Client: What is the target, and where is the site?

Consultant: It is an HTH Crp-type domain-containing protein from Enterobacterales. The site covers its N-terminal helix and a nearby pair of helices joined by a short turn.

Client: Here is the target sequence: MNAQQSILQQMIQGCSERLYHKGDVLYAANEPFKGVFVMVAGAVKQVTLTKEGEALVTGFCLPGEWCGLAELSSVRYAGYAQVLDTSTVRQLPASLLEQLLSTPCGRRALYQLMSETIRNNKTRYFQINKARANVRLAIFIQDISQRFARLGYSPREFQLPMTRGDIGNYLGLTPETISRQIARMVDLNILTVSHRCITIQQPQTLDELIDNG

And the starting design, a 94-residue minibinder: SKEEKLIKVVEFMLEFVEEIKEENPDVDQKDLDELLKLIEEVKEKAKDDPDKVYDEVEKVQKKFKKEFKGDEDVKKDILLMFNVAKMAIKKILQ

Predicted complex (target, then binder):
Amino acid sequence: MNAQQSILQQMIQGCSERLYHKGDVLYAANEPFKGVFVMVAGAVKQVTLTKEGEALVTGFCLPGEWCGLAELSSVRYAGYAQVLDTSTVRQLPASLLEQLLSTPCGRRALYQLMSETIRNNKTRYFQINKARANVRLAIFIQDISQRFARLGYSPREFQLPMTRGDIGNYLGLTPETISRQIARMVDLNILTVSHRCITIQQPQTLDELIDNG
Amino acid sequence: SKEEKLIKVVEFMLEFVEEIKEENPDVDQKDLDELLKLIEEVKEKAKDDPDKVYDEVEKVQKKFKKEFKGDEDVKKDILLMFNVAKMAIKKILQ
């Protein structure tokens, strides 16, 4: 039913937008929980820290997507969320989260949002763990493409604001391997790269690589 | 425009109540139909006097809270809807 989705959407539309610049954080590790966030424009990476202090990129948030959902049961954030490009973001403060949790419709809305996030992560994790480097990158590019398309943006031409290092960290590959695989795809005219803009020239070839890999 | 944005909020309220009716088909239907009539009146008032929409929604909310004797979970959901709608209206009228 749409009651759960409509209440959440209407509530977040009533929240203020804030402008963030590249390098800003939405929340920091060990900061007291202050709510969750929805991307209006731009991009964010979500990062956790190992005991050794190494950064592990756990995901990217694009427009229309939520950031900080893993922290809903926490008193303090376990990691941080860092802005990758000029972004506008709405914060759903902890007080509004409490209002949602106090009602059947609000609880269902949050459960559905978390369940969808879990399903998406499980599918992607399974695909990436079984794929060679070129297939991992192809899956990543197609995933980003589809996420922009769901918002009505171009599935063929979009910004990829993540660094090679962030993509490598996320995919379990070195920055050098990421660069090499991108260069190969450009040489084969599967995609073109201009600055941070990706254009998928051969979407069918990308699909076949993923399916046969 | 301000009027168009206010009408969209009232339309959200109507759709929400309709969805609650669909999810609870054996519960409170007569009371929820009456609520829908009151919200439709607010929609018409939004066209005539947009600056009064917040007060009109608040009147309907207070009437509902006082008079609704149905299912407690339905009541909680409807009262949440009112709070969310009032937040949106206040922002538009700012």

Consultant: The binder meets the site with helices 1 and 4. All structures and outcomes here are computed, and none reflects a measured affinity. Each variant is compared with the parent sequence, meaning the best design so far.

Client: Is predicted binding lower or higher after changing the binder's phenylalanine 16 to tryptophan?

Consultant: Lower. Phe16, on helix 1, rests against the target's Ala3, Ile7 and Cys105. With tryptophan, the binder is modelled in a different pose, its ring against the target's Leu209. The larger ring may not fit the original space.

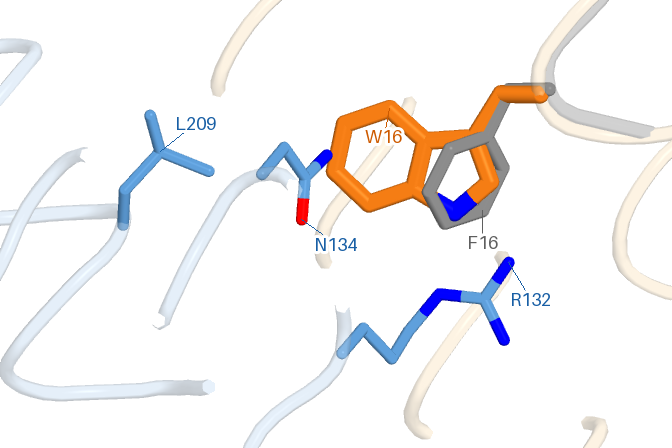
Phenylalanine 16 to tryptophan, with the old binder overlaid on the new pose, showing the old side chain in gray, the new in orange and target Arg132, Asn134 and Leu209 in blue. Dashes in these pictures mark polar contacts in a single prediction; the text counts only contacts that most of the models share.

Client: Does leucine 80 to serine leave binding unchanged?

Consultant: No, predicted binding goes down. Leu80, on helix 4, lies against the target's Ile7 and Thr103. The pose changes again, placing Ser80 by the target's Asn212. A small polar side chain probably cannot replace leucine's hydrophobic bridge.

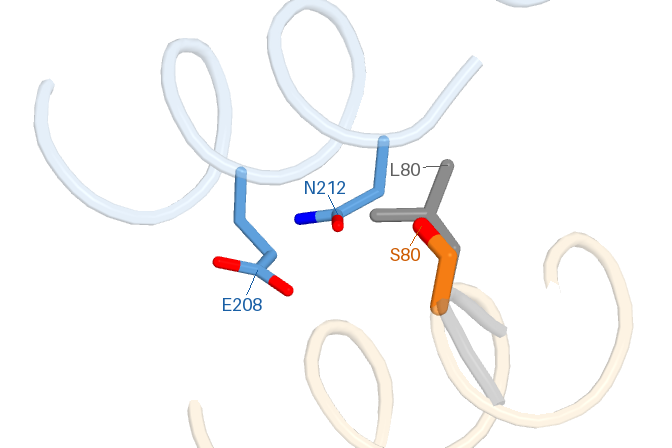
Leucine 80 to serine, with the old binder overlaid on the new pose, near target Glu208 and Asn212.

Client: Give me a call on leucine 38 to aspartate: keep, cut, or indifferent?

Consultant: Indifferent; predicted binding is about flat. Neither side chain at this helix 2 position has a lasting contact with the target. The parent sequence keeps leucine.

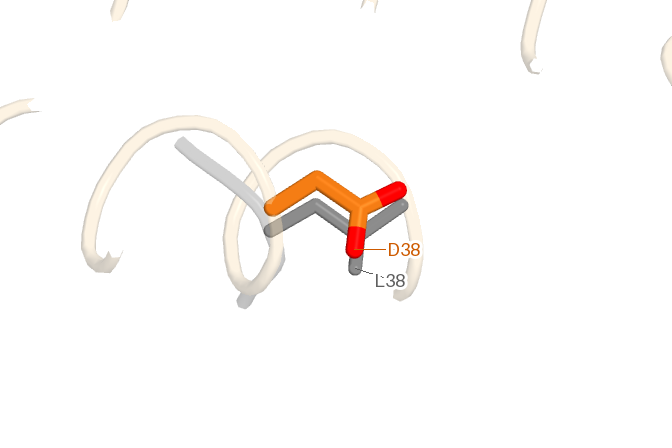
Leucine 38 to aspartate, with no target residue close enough to draw.

Client: Is it correct that glutamate 23 to arginine, together with lysine 91 to tryptophan, outperforms the parent sequence?

Consultant: Incorrect; predicted performance is on par, so neither change stays. On helix 1, Glu23 only grazes the target's Ala3 and Gln4, whereas Arg23 lies against its like-charged Arg108. On helix 4, Trp91 gives up lysine's hydrogen bonds to the target backbone at Gln13 and Cys15, but also removes a positive charge near the target's Arg90. Helix 1 gains contacts with the target's Ala3 and Gln4 and loses Ser6. Gains and losses may cancel.

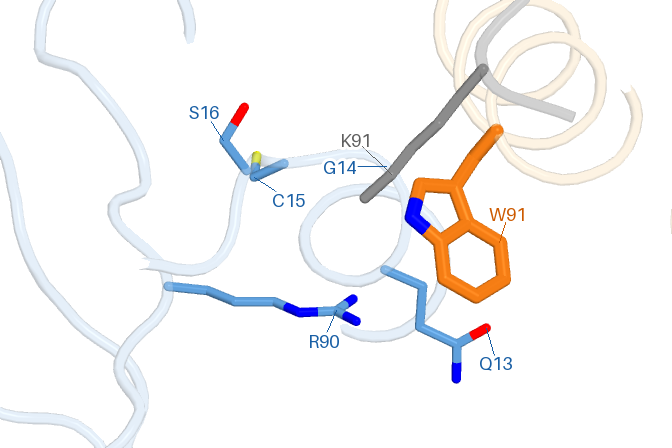
Lysine 91 to tryptophan, beside target Gln13, Gly14, Cys15 and Arg90.

Client: Quick question: does aspartate 77 to tryptophan make the binder bind better?

Consultant: No, it is predicted to bind far worse. Asp77, on helix 4, sits against the target's Pro104 and Cys105 and hydrogen-bonds to the Cys105 backbone. The variant has no reliable placement on the target. A carboxylate suits exposed backbone NH groups at the start of a helix, and tryptophan probably both forfeits that bond and crowds the spot.

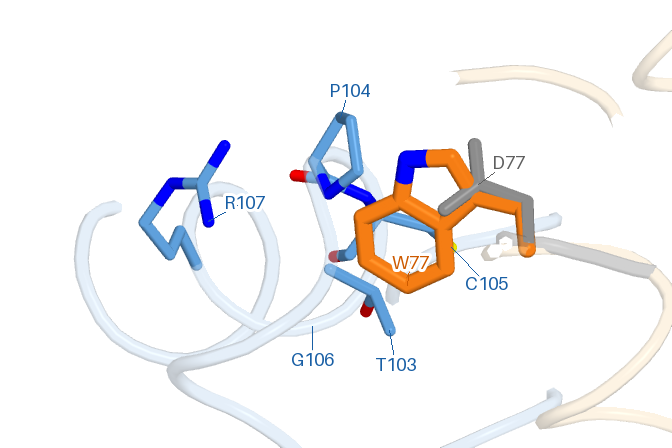
Aspartate 77 to tryptophan, with the variant overlaid on the earlier pose, beside target Thr103, Pro104 and Cys105.

Client: What's glutamate 23 to valine likely to do to binding?

Consultant: Likely enhance it, so this becomes the parent sequence. Val23 only brushes the target's Gln4. Nearby, the binder's Phe12 trades the target's Ser6 for Ala3, Phe16 reaches Gln4, and Glu19 hydrogen-bonds to the Gln4 backbone. Helix 1 may settle better, but the same shifts appear in the Arg23 and Trp91 variant, so they cannot fully explain the gain.

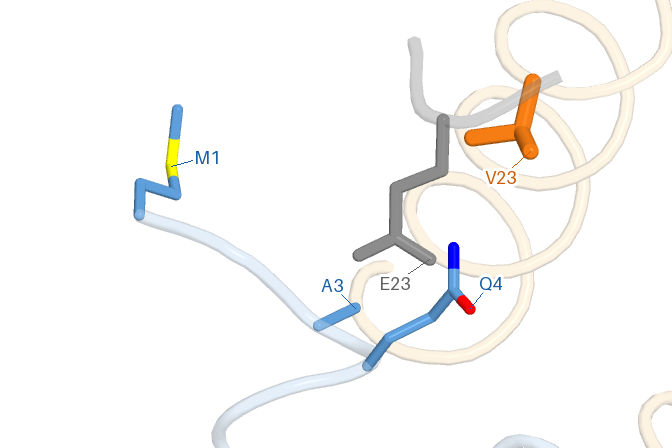
Glutamate 23 to valine, near target Met1, Ala3 and Gln4.

Client: Is predicted binding lower or higher after phenylalanine 16 to glutamine?

Consultant: Lower. Phe16 now covers the target's Ala3, Gln4, Ile7 and Cys105, while glutamine only skims Gln5 and Ile7. The binder's Phe12 and Glu19 also lose contacts at the target's N-terminus. A flexible, polar side chain seems a poor substitute on this largely nonpolar patch.

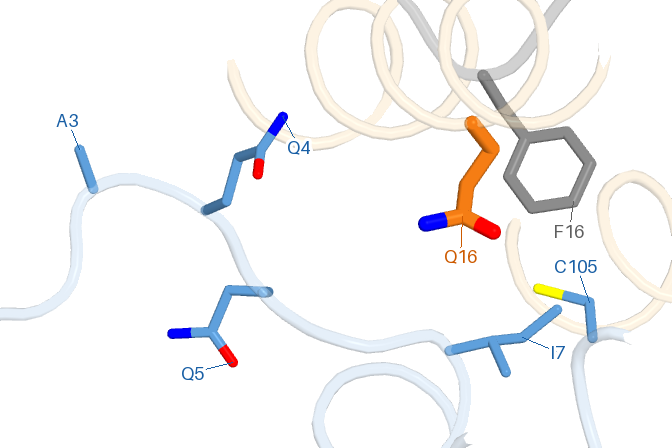
Phenylalanine 16 to glutamine, among target Ala3, Gln4, Gln5, Ile7 and Cys105.

Client: Does phenylalanine 16 to tyrosine leave binding unchanged?

Consultant: No, predicted binding drops sharply. Tyr16 still meets the target's Ala3, Ile7 and Cys105, but not Gln4. The binder's Asp77 gains a hydrogen bond to the target's Thr103, while Phe12 and Glu19 lose N-terminal contacts. That hardly explains so large a drop. With tryptophan and glutamine also predicted worse, I infer that the spot tolerates neither extra bulk nor polarity.

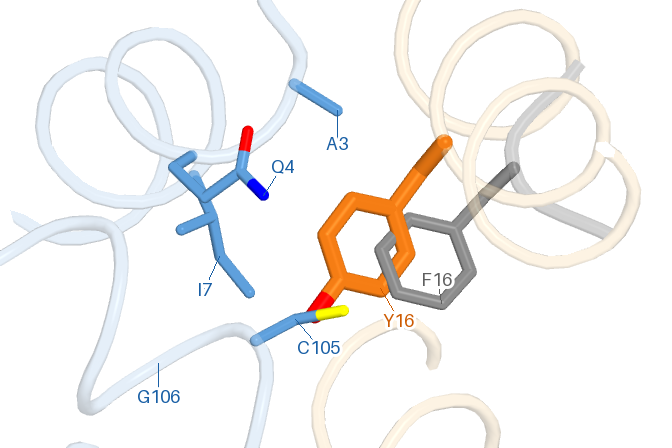
Phenylalanine 16 to tyrosine, among target Ala3, Ile7 and Cys105.

Client: Your call on alanine 88 to valine: keep, cut, or indifferent?

Consultant: Keep; predicted binding improves, giving a new parent sequence. Ala88, on helix 4, has no consistent target contact, while valine lightly touches the target's Gln10 and Gly14. Glycine leaves its backbone exposed, so a longer side chain may help by reaching it, though the contact is faint.

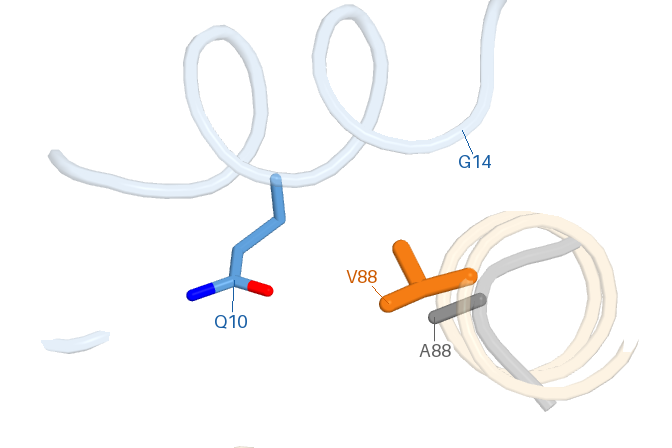
Alanine 88 to valine, facing target Gln10 and Gly14.

Client: Is it correct that phenylalanine 12 to tyrosine, together with valine 88 to asparagine, outperforms the parent sequence?

Consultant: Correct; it is predicted to outperform it, and both changes carry forward. On helix 1, Tyr12 retains phenylalanine's contacts with the target's Ala3, Ile7 and Gln10 and adds a hydrogen bond to the Ala3 backbone. Asn88 turns valine's light touch into hydrogen bonds with the target backbone at Gln10 and Gly14. The binder's Glu19 loses packing against the target's Gln4, and Leu80 against Leu100. The new bonds plausibly outweigh that, but neither change can be credited alone.

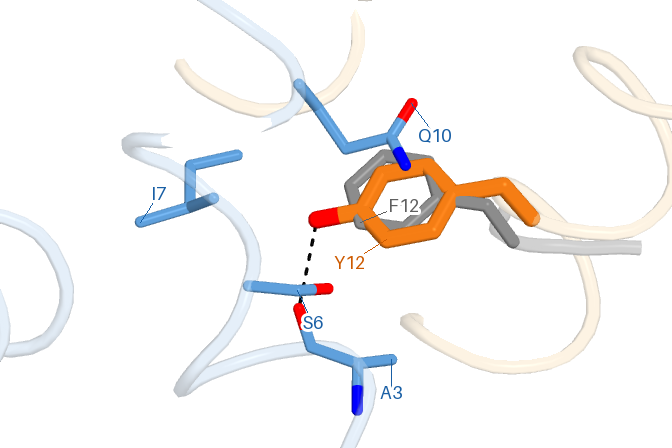
Phenylalanine 12 to tyrosine, beside target Ala3, Ile7 and Gln10.

Client: Quick question: does tyrosine 12 to histidine improve binding?

Consultant: No, it is predicted to bind worse. His12 retains only the target's Gln10, losing Ile7, Ala3 and the backbone hydrogen bond, although the binder's Phe16 picks up Ile7. The smaller, more polar ring apparently cannot span this stretch of helix.

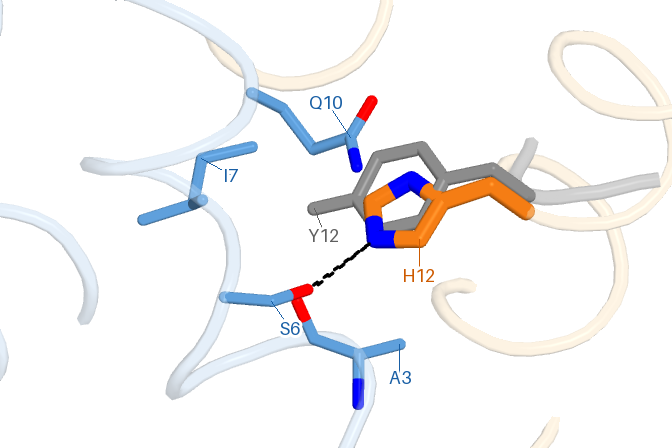
Tyrosine 12 to histidine, near target Ala3, Ile7 and Gln10.

Client: What's glutamate 19 to serine likely to do to binding?

Consultant: Likely nothing, so glutamate stays. Glu19, on helix 1, lies against the target's Asn2 and Ala3 and hydrogen-bonds to the backbone of Ala3 and Gln4. Ser19 instead contacts and hydrogen-bonds to Gln4. The binder's Ile20 also reaches Gln4, while Leu80 loses the target's Gln99. One polar arrangement seems to replace another.

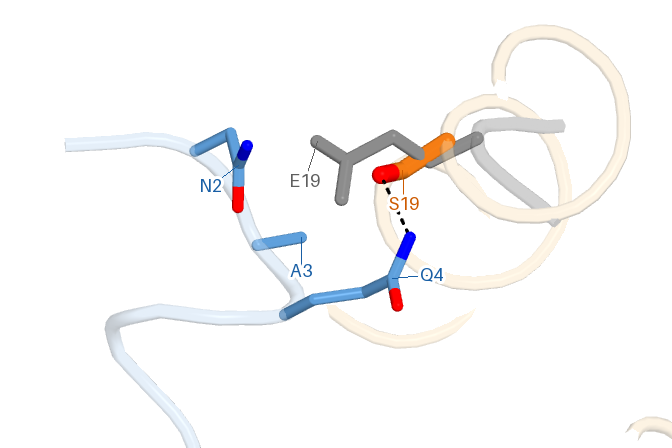
Glutamate 19 to serine, beside target Asn2, Ala3 and Gln4.

Client: Is predicted binding lower or higher after glutamate 72 to lysine?

Consultant: Neither; essentially the same, and the parent sequence stands. Neither residue at this helix 4 position stays in contact with the target, which probably explains why reversing the charge matters little.

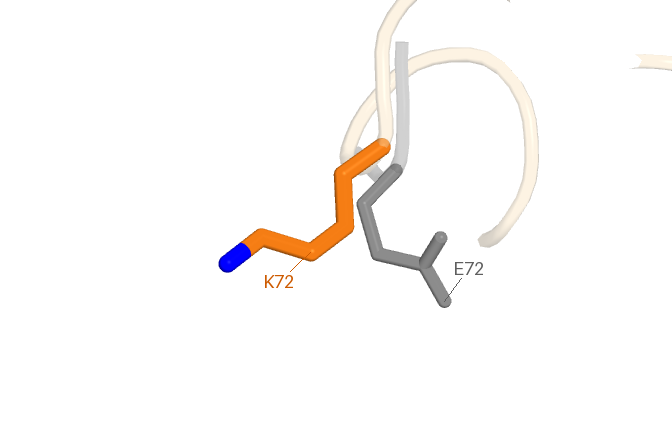
Glutamate 72 to lysine, with no target residue close enough to draw.

Client: Does glutamate 15 to glycine, together with glutamate 19 to glycine, leave binding unchanged?

Consultant: No, predicted binding goes down. Binder position 15 only grazes the target's Ala3 either way. Gly19 loses glutamate's packing and hydrogen bonds, and just brushes the target's Gln4. Unlike serine, it offers no polar side chain in exchange. Two glycines may also loosen helix 1, and these effects cannot be separated.

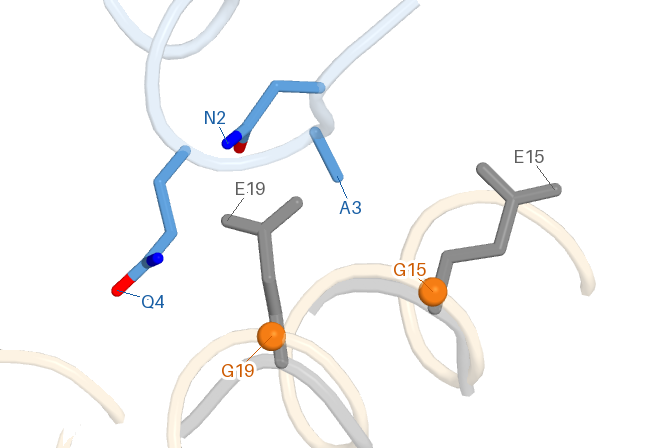
Glutamate 15 to glycine and glutamate 19 to glycine, near target Asn2, Ala3 and Gln4.

Client: And lysine 91 to arginine: keep, cut, or indifferent?

Consultant: Indifferent; predicted binding is about flat, so lysine stays. Arg91 replaces lysine's hydrogen bonds to the target backbone at Gln13 and Cys15 with one at Gly14, and leans on the target's Ser16. The exchange appears roughly even.

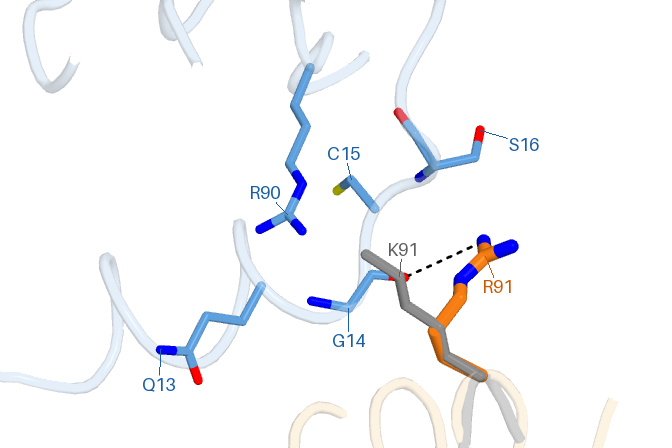
Lysine 91 to arginine, beside target Gln13, Gly14, Cys15, Ser16 and Arg90.

Client: Which design comes out best overall?

Consultant: The one carrying phenylalanine 12 to tyrosine, glutamate 23 to valine and alanine 88 to asparagine. It is predicted to bind far better than the start, with a confidently modelled interface.

Its sequence is: SKEEKLIKVVEYMLEFVEEIKEVNPDVDQKDLDELLKLIEEVKEKAKDDPDKVYDEVEKVQKKFKKEFKGDEDVKKDILLMFNVAKMNIKKILQ

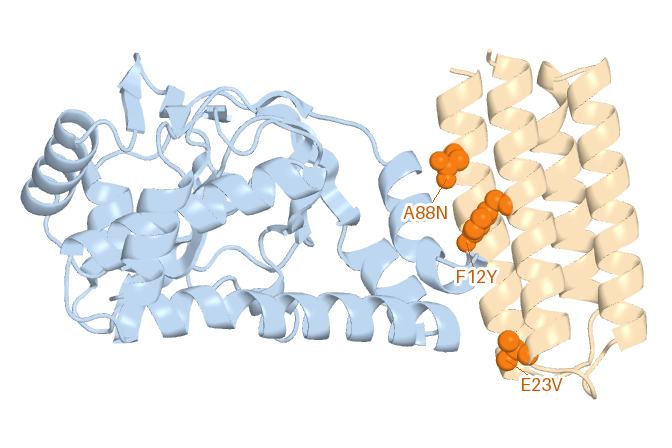
The final complex, with the target pale blue, the binder pale orange and side chains that differ from the start as orange spheres.

Client: So what does this target want from a binder?

Consultant: The predictions favor a hydrophobic center ringed by hydrogen bonds to the target's backbone. The center needs the binder's Phe16 against the target's Ala3 and Cys105, and Leu80 bridging Ile7 and Thr103. The binder's Val84 and Met87 extend it over the target's Met11, though no variant tests them.

Around it, they favor binder Asp77 at the target's Cys105, and the pairing of Tyr12, reaching target Ala3, with Asn88, reaching target Gln10 and Gly14. Binder position 23 does better with valine than glutamate. Position 19 accepts glutamate or serine and 91 accepts lysine or arginine, while the changes at 38 and 72 matter little.

They argue against larger or more polar side chains at binder position 16, serine at 80, tryptophan at 77, histidine at 12, and paired glycines in helix 1.